Minibinder variants against the FeoB G domain

The target is the FeoB-type G domain of the Fe(2+) transporter FeoB from Campylobacter jejuni subsp. jejuni serotype O:2.

Target sequence: KIKIALVGQPNVGKSLLINALCKANMKVGNFSGVTIEKASAKTFYKNYEFEVIDLPGTYSLDGYSEEEKITRHFLNQNDYDVIVNVLDATNLERNLILSAELLSLNKKMLLALNMCDEAKKEGIELDTSILSQEFQSQVVEISAKTKENLELLLQKIIILFES

Starting binder sequence: SEERREIALRQMRIAMRAVESMVRRGEISRADERRVNELKREFMRYWNARDPAYERALEELLRILKAVLRQ

Modelled complex:
């Protein structure tokens, strides 16, 4: 059983990703003490149960909105095993600001570069080895839209969990 | 600690990649760009000297970039 904190800036495709991974097993509630929706879902791969916790989209961990406070509070606890940071590959550098803040948490993390199909069409070259080196984290190119590399993502999550 | 100091350097490098993109796209004002470059120089000076003031320089630089993101 692996609990995943799904983190990203607004509009990076997090909702589409959780739907693509977990279609039939979604649960909806509220984060503790607030009325902001907490979505979690389950999926199964290679004898592992994955629980994906969809955190509110945020641009920073130190902002003033309820979404940012909830995300910050949740991530500072230990009620998850790994962080999956979802980024928009077509606008990568702006997405990296949140990713840089996540480094300070010093938690198991990988980067999921979403929209890799659109990035290829736009001629955007992604050098995942440089990113992996800078973050000291695994980097996986995916597309929630086309479902490209979603199994690879789950495989990398297992590797991260067991590391 | 040394671990925090090393993480801060990686955060600065990542932040400056974002700055380069914002400059290319015209998304950051000249004043903000100048201020960010000043903060990077301050960060490196303090970081090389192991002066914890590097933390404030990085924090302020990130604050500027987050404000640009919210525009």
């Amino acid at each position: 059983k692996i609990k995943i904190a799904l983190v990203g800036q607004p509009n990076v495709g997090k909702s589409l990703l959780i739907n693509a991974l977990c279609k039939a097993n979604m649960k909806v509630g509220n984060f503790s003490g607030v009325t902001i929706e907490k979505a979690s879902a389950k999926t199964f791969y290679k004898n592992y149960e994955f629980e994906v916790i969809d955190l509110p989209g945020t641009y920073s961990l130190d902002g003033y909105s309820e979404e940012e406070k909830i995300t910050r509070h949740f991530l500072n606890q230990n009620d998850y095993d790994v962080i999956v940071n979802v980024l928009d590959a077509t606008n990568l550098e702006r997405n990296l600001i949140l990713s840089a803040e996540l480094l300070s948490l010093n938690k198991k993390m990988l980067l999921a570069l979403n929209m890799c199909d659109e990035a290829k069409k736009e001629g955007i070259e992604l050098d995942t080895s440089i990113l992996s080196q800078e973050f000291q984290s695994q980097v996986v190119e995916i597309s929630a839209k086309t479902k490209e590399n979603l199994e690879l993502l789950l495989q990398k999550i297992i590797i991260l969990f067991e590391s | 600690s040394e671990e925090r100091r090393e993480i801060a350097l990686r955060q600065m490098r990542i932040a400056m990649r974002a700055v380069e993109s914002m400059v290319r796209r015209g998304e950051i004002s000249r004043a903000d760009e100048r201020r960010v470059n000043e903060l990077k120089r301050e960060f490196m000076r303090y970081w090389n000297a192991r002066d914890p003031a590097y933390e404030r320089a990085l924090e302020e630089l990130l604050r500027i970039l987050k404000a640009v993101l919210r525009q």

All structures and effects on binding described here are computed, not measured.

Mutant 1. Binder Q11 hydrogen-bonds to target S104 and the backbone of A100, and rests against A100 and L103. Binder E27 forms a salt bridge with target R94, and binder R70 bonds to target S60 and E68. What follows from Q to Y at position 11, E to Q at position 27 and R to A at position 70? Prediction: A large loss, so the starting binder remains the working design. The mutant cannot be placed reliably on the target. A bulky ring at position 11 or the removal of paired charges could be responsible, but their effects cannot be separated.

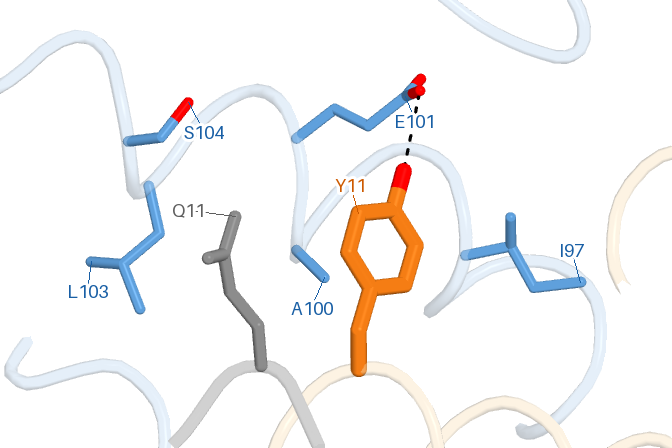
Q to Y at position 11 near target A100, L103 and S104, with the old side chain gray, the new one orange and target residues blue. Throughout, dashed lines are the polar contacts of just the one model drawn; some don't hold up in repeat predictions, and the text doesn't count them.

Mutant 2. Binder S21, in helix 1, lies against target E93. What does S to T at position 21 do? Prediction: Binding is essentially unchanged, and S21 stays. Threonine also rests on E93, so its extra methyl group seems to fit without adding much.

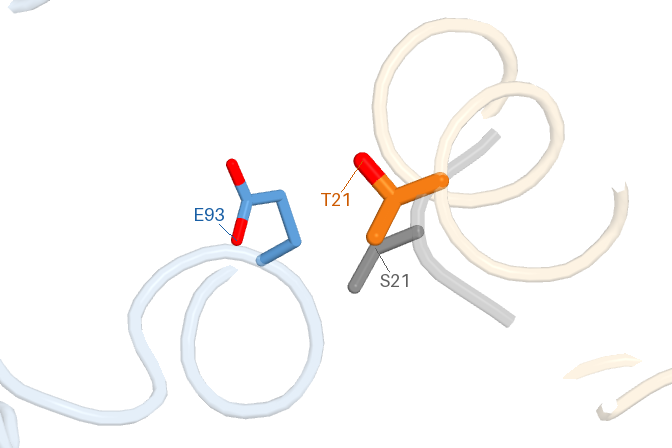
S to T at position 21, beside target E93.

Mutant 3. Binder K66, in helix 3, touches target S60 and forms salt bridges with D62 and E101. How does K to R at position 66 fare? Prediction: No appreciable change, and the mutation is set aside. Arginine keeps the salt bridges, suggesting that this acidic patch accepts either long, positive side chain.

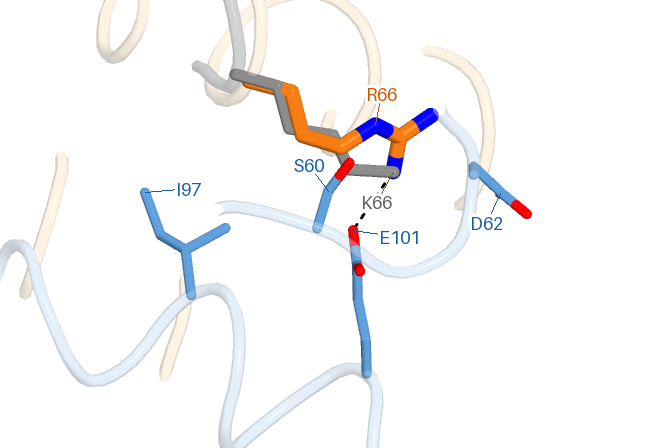
K to R at position 66, with target S60, D62, I97 and E101.

Mutant 4. Binder Q11, in helix 1, combines hydrogen bonds to target A100 and S104 with packing against A100 and L103. What is the effect of Q to I at position 11? Prediction: Binding is greatly reduced, and Q11 is retained. No dependable model of the complex emerges. Isoleucine lacks the hydrogen-bonding amide and branches close to the backbone, either of which may make it a poor fit against this target helix.

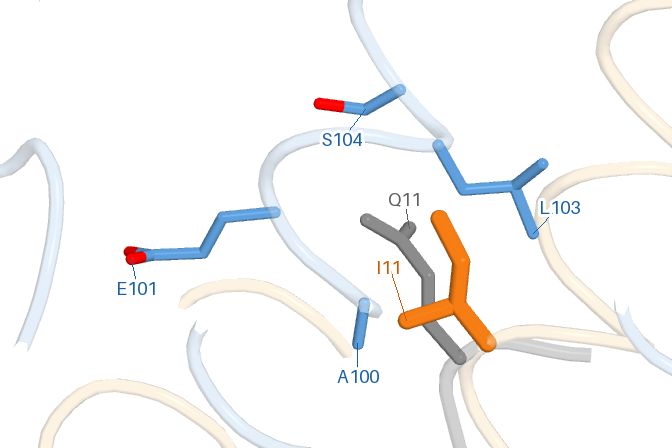
Q to I at position 11, with target A100, E101, L103 and S104.

Mutant 5. In helix 1, binder R17 only grazes target E93 and E134, and binder M22 only grazes target R94 and I97. Binder K66 pairs with target D62 and E101. What comes of R to Y at position 17, M to L at position 22 and K to R at position 66? Prediction: A gain, and all three mutations enter the working design. Y17 lies against target E93, L96, D127 and I130 and hydrogen-bonds to the D127 backbone. L22 settles against target R94, while R66 preserves the salt bridges. Since R66 alone makes no difference, the gain probably comes from closer packing by the aromatic ring, the leucine or both, though neither mutation is tested alone.

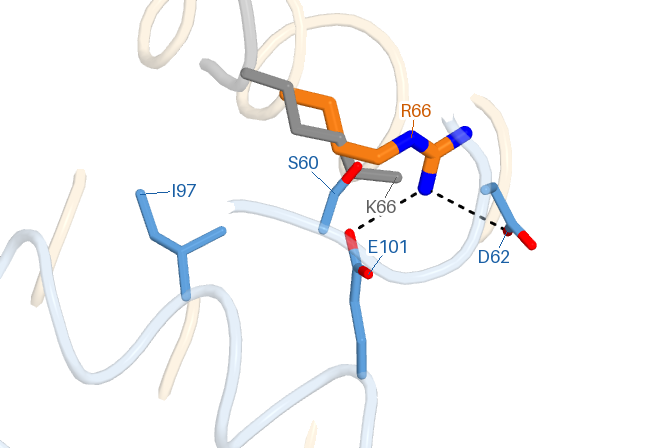
K to R at position 66, among target S60, D62, I97 and E101.

Mutant 6. Binder L22 leans on target R94. What happens with L to D at position 22? Prediction: A large loss, so L22 stays. Despite its opposite charge, aspartate scarcely reaches R94. This position probably needs a longer, nonpolar side chain to cover the arginine's hydrocarbon stem, and aspartate is also a poor helix former.

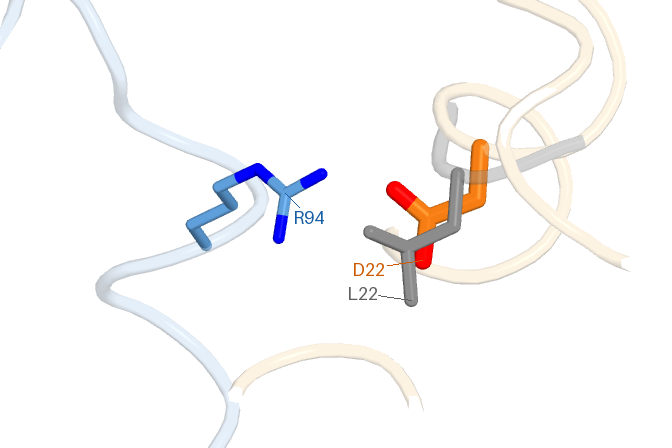
L to D at position 22, beside target R94.

Mutant 7. Binder V36, in helix 2, has no lasting contact with the target. How does V to L at position 36 affect binding? Prediction: Binding is improved, and L36 is carried forward. Leucine does not engage the target either. Elsewhere, binder S21 gains a hydrogen bond to target E93, while binder Y17 loses its bond to target D127. These shifts do not clearly explain the gain, though leucine's stronger preference for helices may steady the binder's fold.

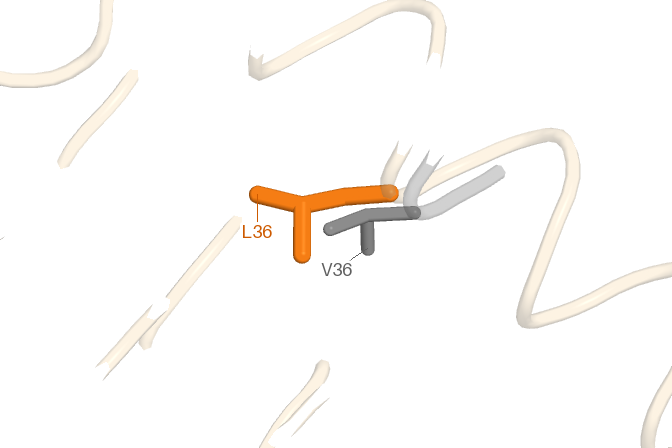
V to L at position 36, with no target residue close enough to draw.

Mutant 8. Binder R66 sits against target S60 and pairs with D62 and E101. What results from the reversal, R to K at position 66? Prediction: Neither gain nor loss, and R66 remains. Lysine keeps the salt bridges, hydrogen-bonds to target S60 and touches target I97. As in mutant 3, the shared positive charge appears to matter more than the shape.

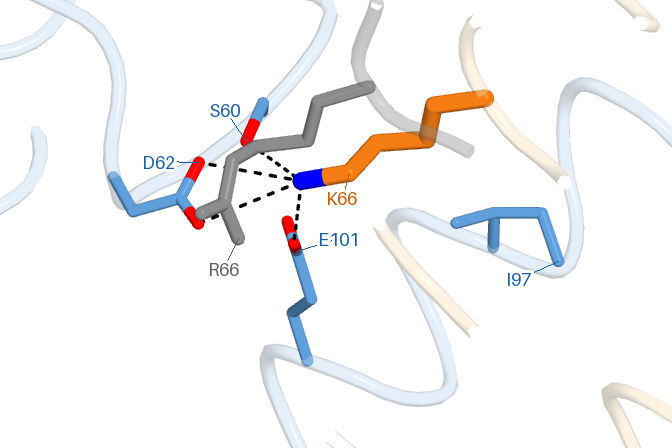
R to K at position 66, with target S60, D62, I97 and E101.

Mutant 9. Binder I64, in helix 3, makes no consistent target contact. What does I to F at position 64 bring? Prediction: A slight gain, and F64 joins the working design. The ring also stays off the interface. Binder Q11 gains packing against target A100 and S104, and binder Y17 recovers its bond to target D127, but other contacts lapse. Any benefit is probably indirect, perhaps through the packing of the binder's helices.

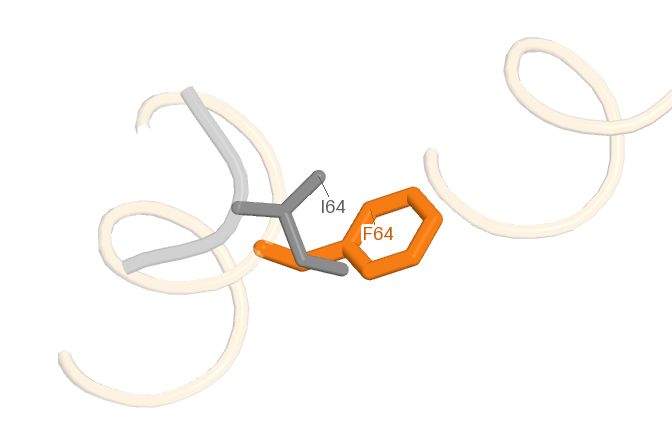
I to F at position 64, with no target residue near enough to show.

Mutant 10. Binder R10, in helix 1, touches target L103 and holds target E134 through packing, a salt bridge and a hydrogen bond to its backbone. What follows from R to S at position 10? Prediction: Binding is about the same, and R10 is kept. Serine hydrogen-bonds to E134, and binder R13 now lies against that glutamate, which may make up for the missing arginine.

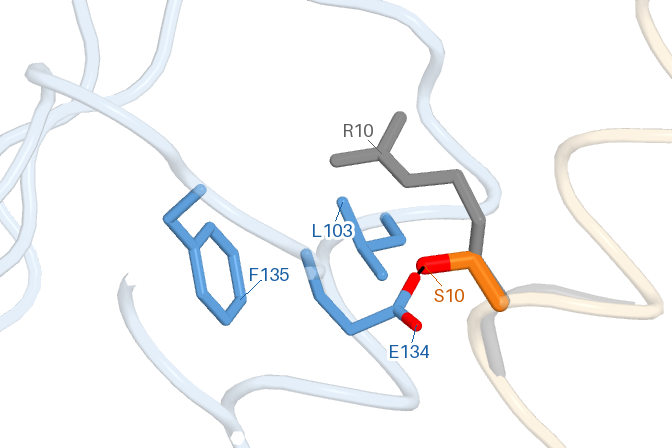
R to S at position 10, with target L103, E134 and F135.

Mutant 11. Binder E59, in helix 3, has no regular partner on the target. How does E to K at position 59 turn out? Prediction: Binding is reduced, so E59 stays. Lysine only brushes target D62, while binder R10 shifts from target L103 and E134 toward F135 and Q136. Given the tolerance at position 10, the contacts offer no clear explanation. Reversing the charge may disturb interactions within the binder.

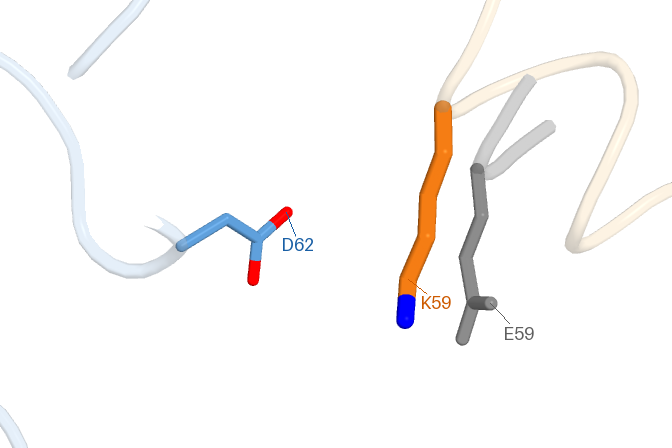
E to K at position 59, near target D62.

Mutant 12. Binder L9 and K40 make no persistent target contact, whereas binder L65, in helix 3, rests on target I97. What is the combined effect of L to A at position 9, K to R at position 40 and L to A at position 65? Prediction: Binding is effectively unchanged, and none is adopted. A9 and R40 stay off the interface, and A65 hardly reaches I97. The leucine's hydrophobic contact seems dispensable here, unless the other mutations offset its loss.

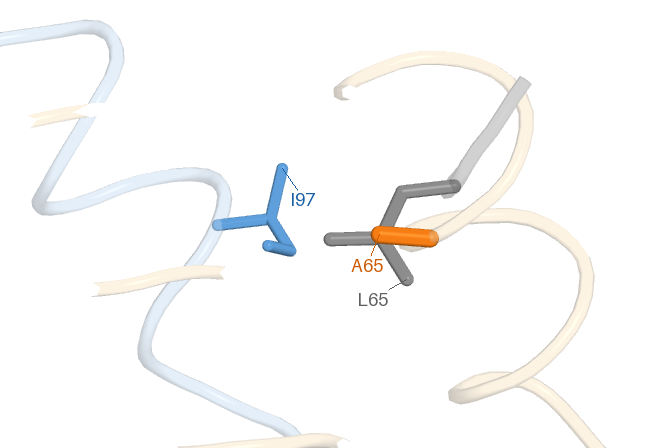
L to A at position 65, beside target I97.

Mutant 13. With L36 and F64 in place, binder L22 lies against target E93 and R94. What does L to D at position 22 do in this setting? Prediction: Again a large loss, and L22 is retained. Aspartate makes only glancing contact with R94. The repeat supports a need for nonpolar packing, and repulsion from target E93 may add to the cost.

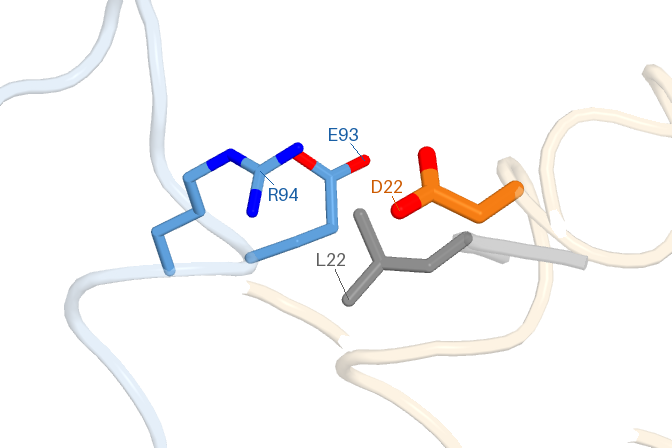
L to D at position 22, with target E93 and R94.

Mutant 14. Binder Q11 fits against target A100, L103 and S104, binder A18 touches target E93, and binder R66 bonds to target S60, D62 and E101. What comes of Q to Y at position 11, A to W at position 18 and R to H at position 66? Prediction: Binding is sharply reduced, and the working design stands. The mutant has no trustworthy placement on the target. The large rings may crowd the interface, and histidine, being mostly neutral, may forfeit the salt bridges, but no single mutation can be blamed.

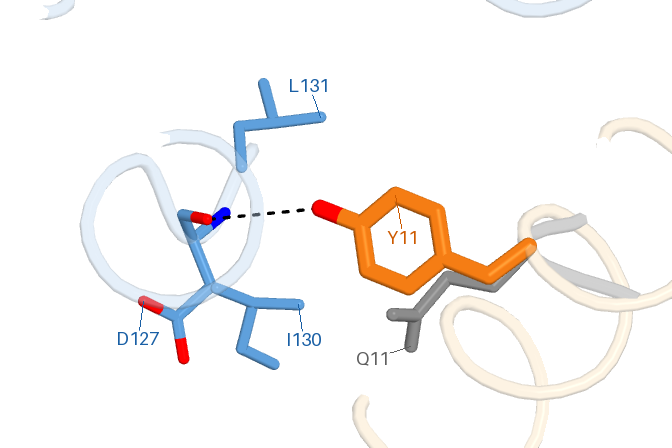
Q to Y at position 11, with the old binder laid onto the new pose and target D127, I130 and L131 drawn.

The best design overall is mutant 9, a large predicted gain over the start. It carries R to Y at position 17, M to L at position 22, V to L at position 36, I to F at position 64 and K to R at position 66.

Final binder sequence: SEERREIALRQMRIAMYAVESLVRRGEISRADERRLNELKREFMRYWNARDPAYERALEELLRFLRAVLRQ

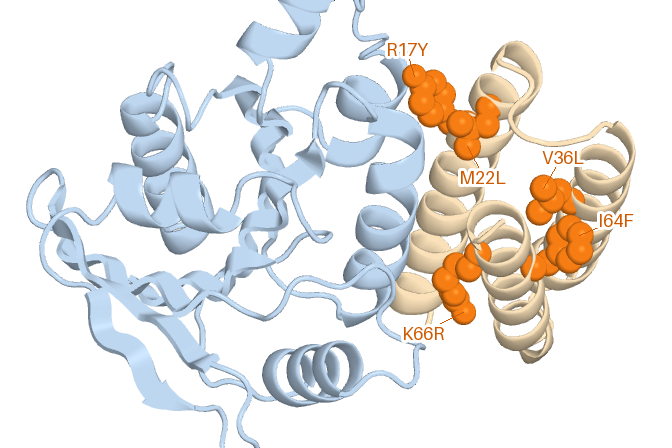
The final complex, with the target pale blue, the binder pale orange and side chains that differ from the start as orange spheres.

Against this target, the predictions favor a binder whose first helix combines close packing with well-placed hydrogen bonds. They favor glutamine at position 11 to bond to the backbone of target A100, and a nonpolar side chain such as leucine at position 22 against target R94. Tyrosine at position 17, covering target L96, D127 and I130, belongs to a favored combination. In helix 3, lysine or arginine at position 66 suits target D62 and E101. Binder I7 and I14 add hydrophobic packing and binder E27 pairs with target R94, although their separate contributions are untested.

Away from the interface, the predictions favor leucine at position 36 and, slightly, phenylalanine at position 64. They tolerate serine at position 10 and threonine at position 21. They disfavor aspartate at position 22, lysine at position 59, isoleucine at position 11 and both combinations that put tyrosine at position 11.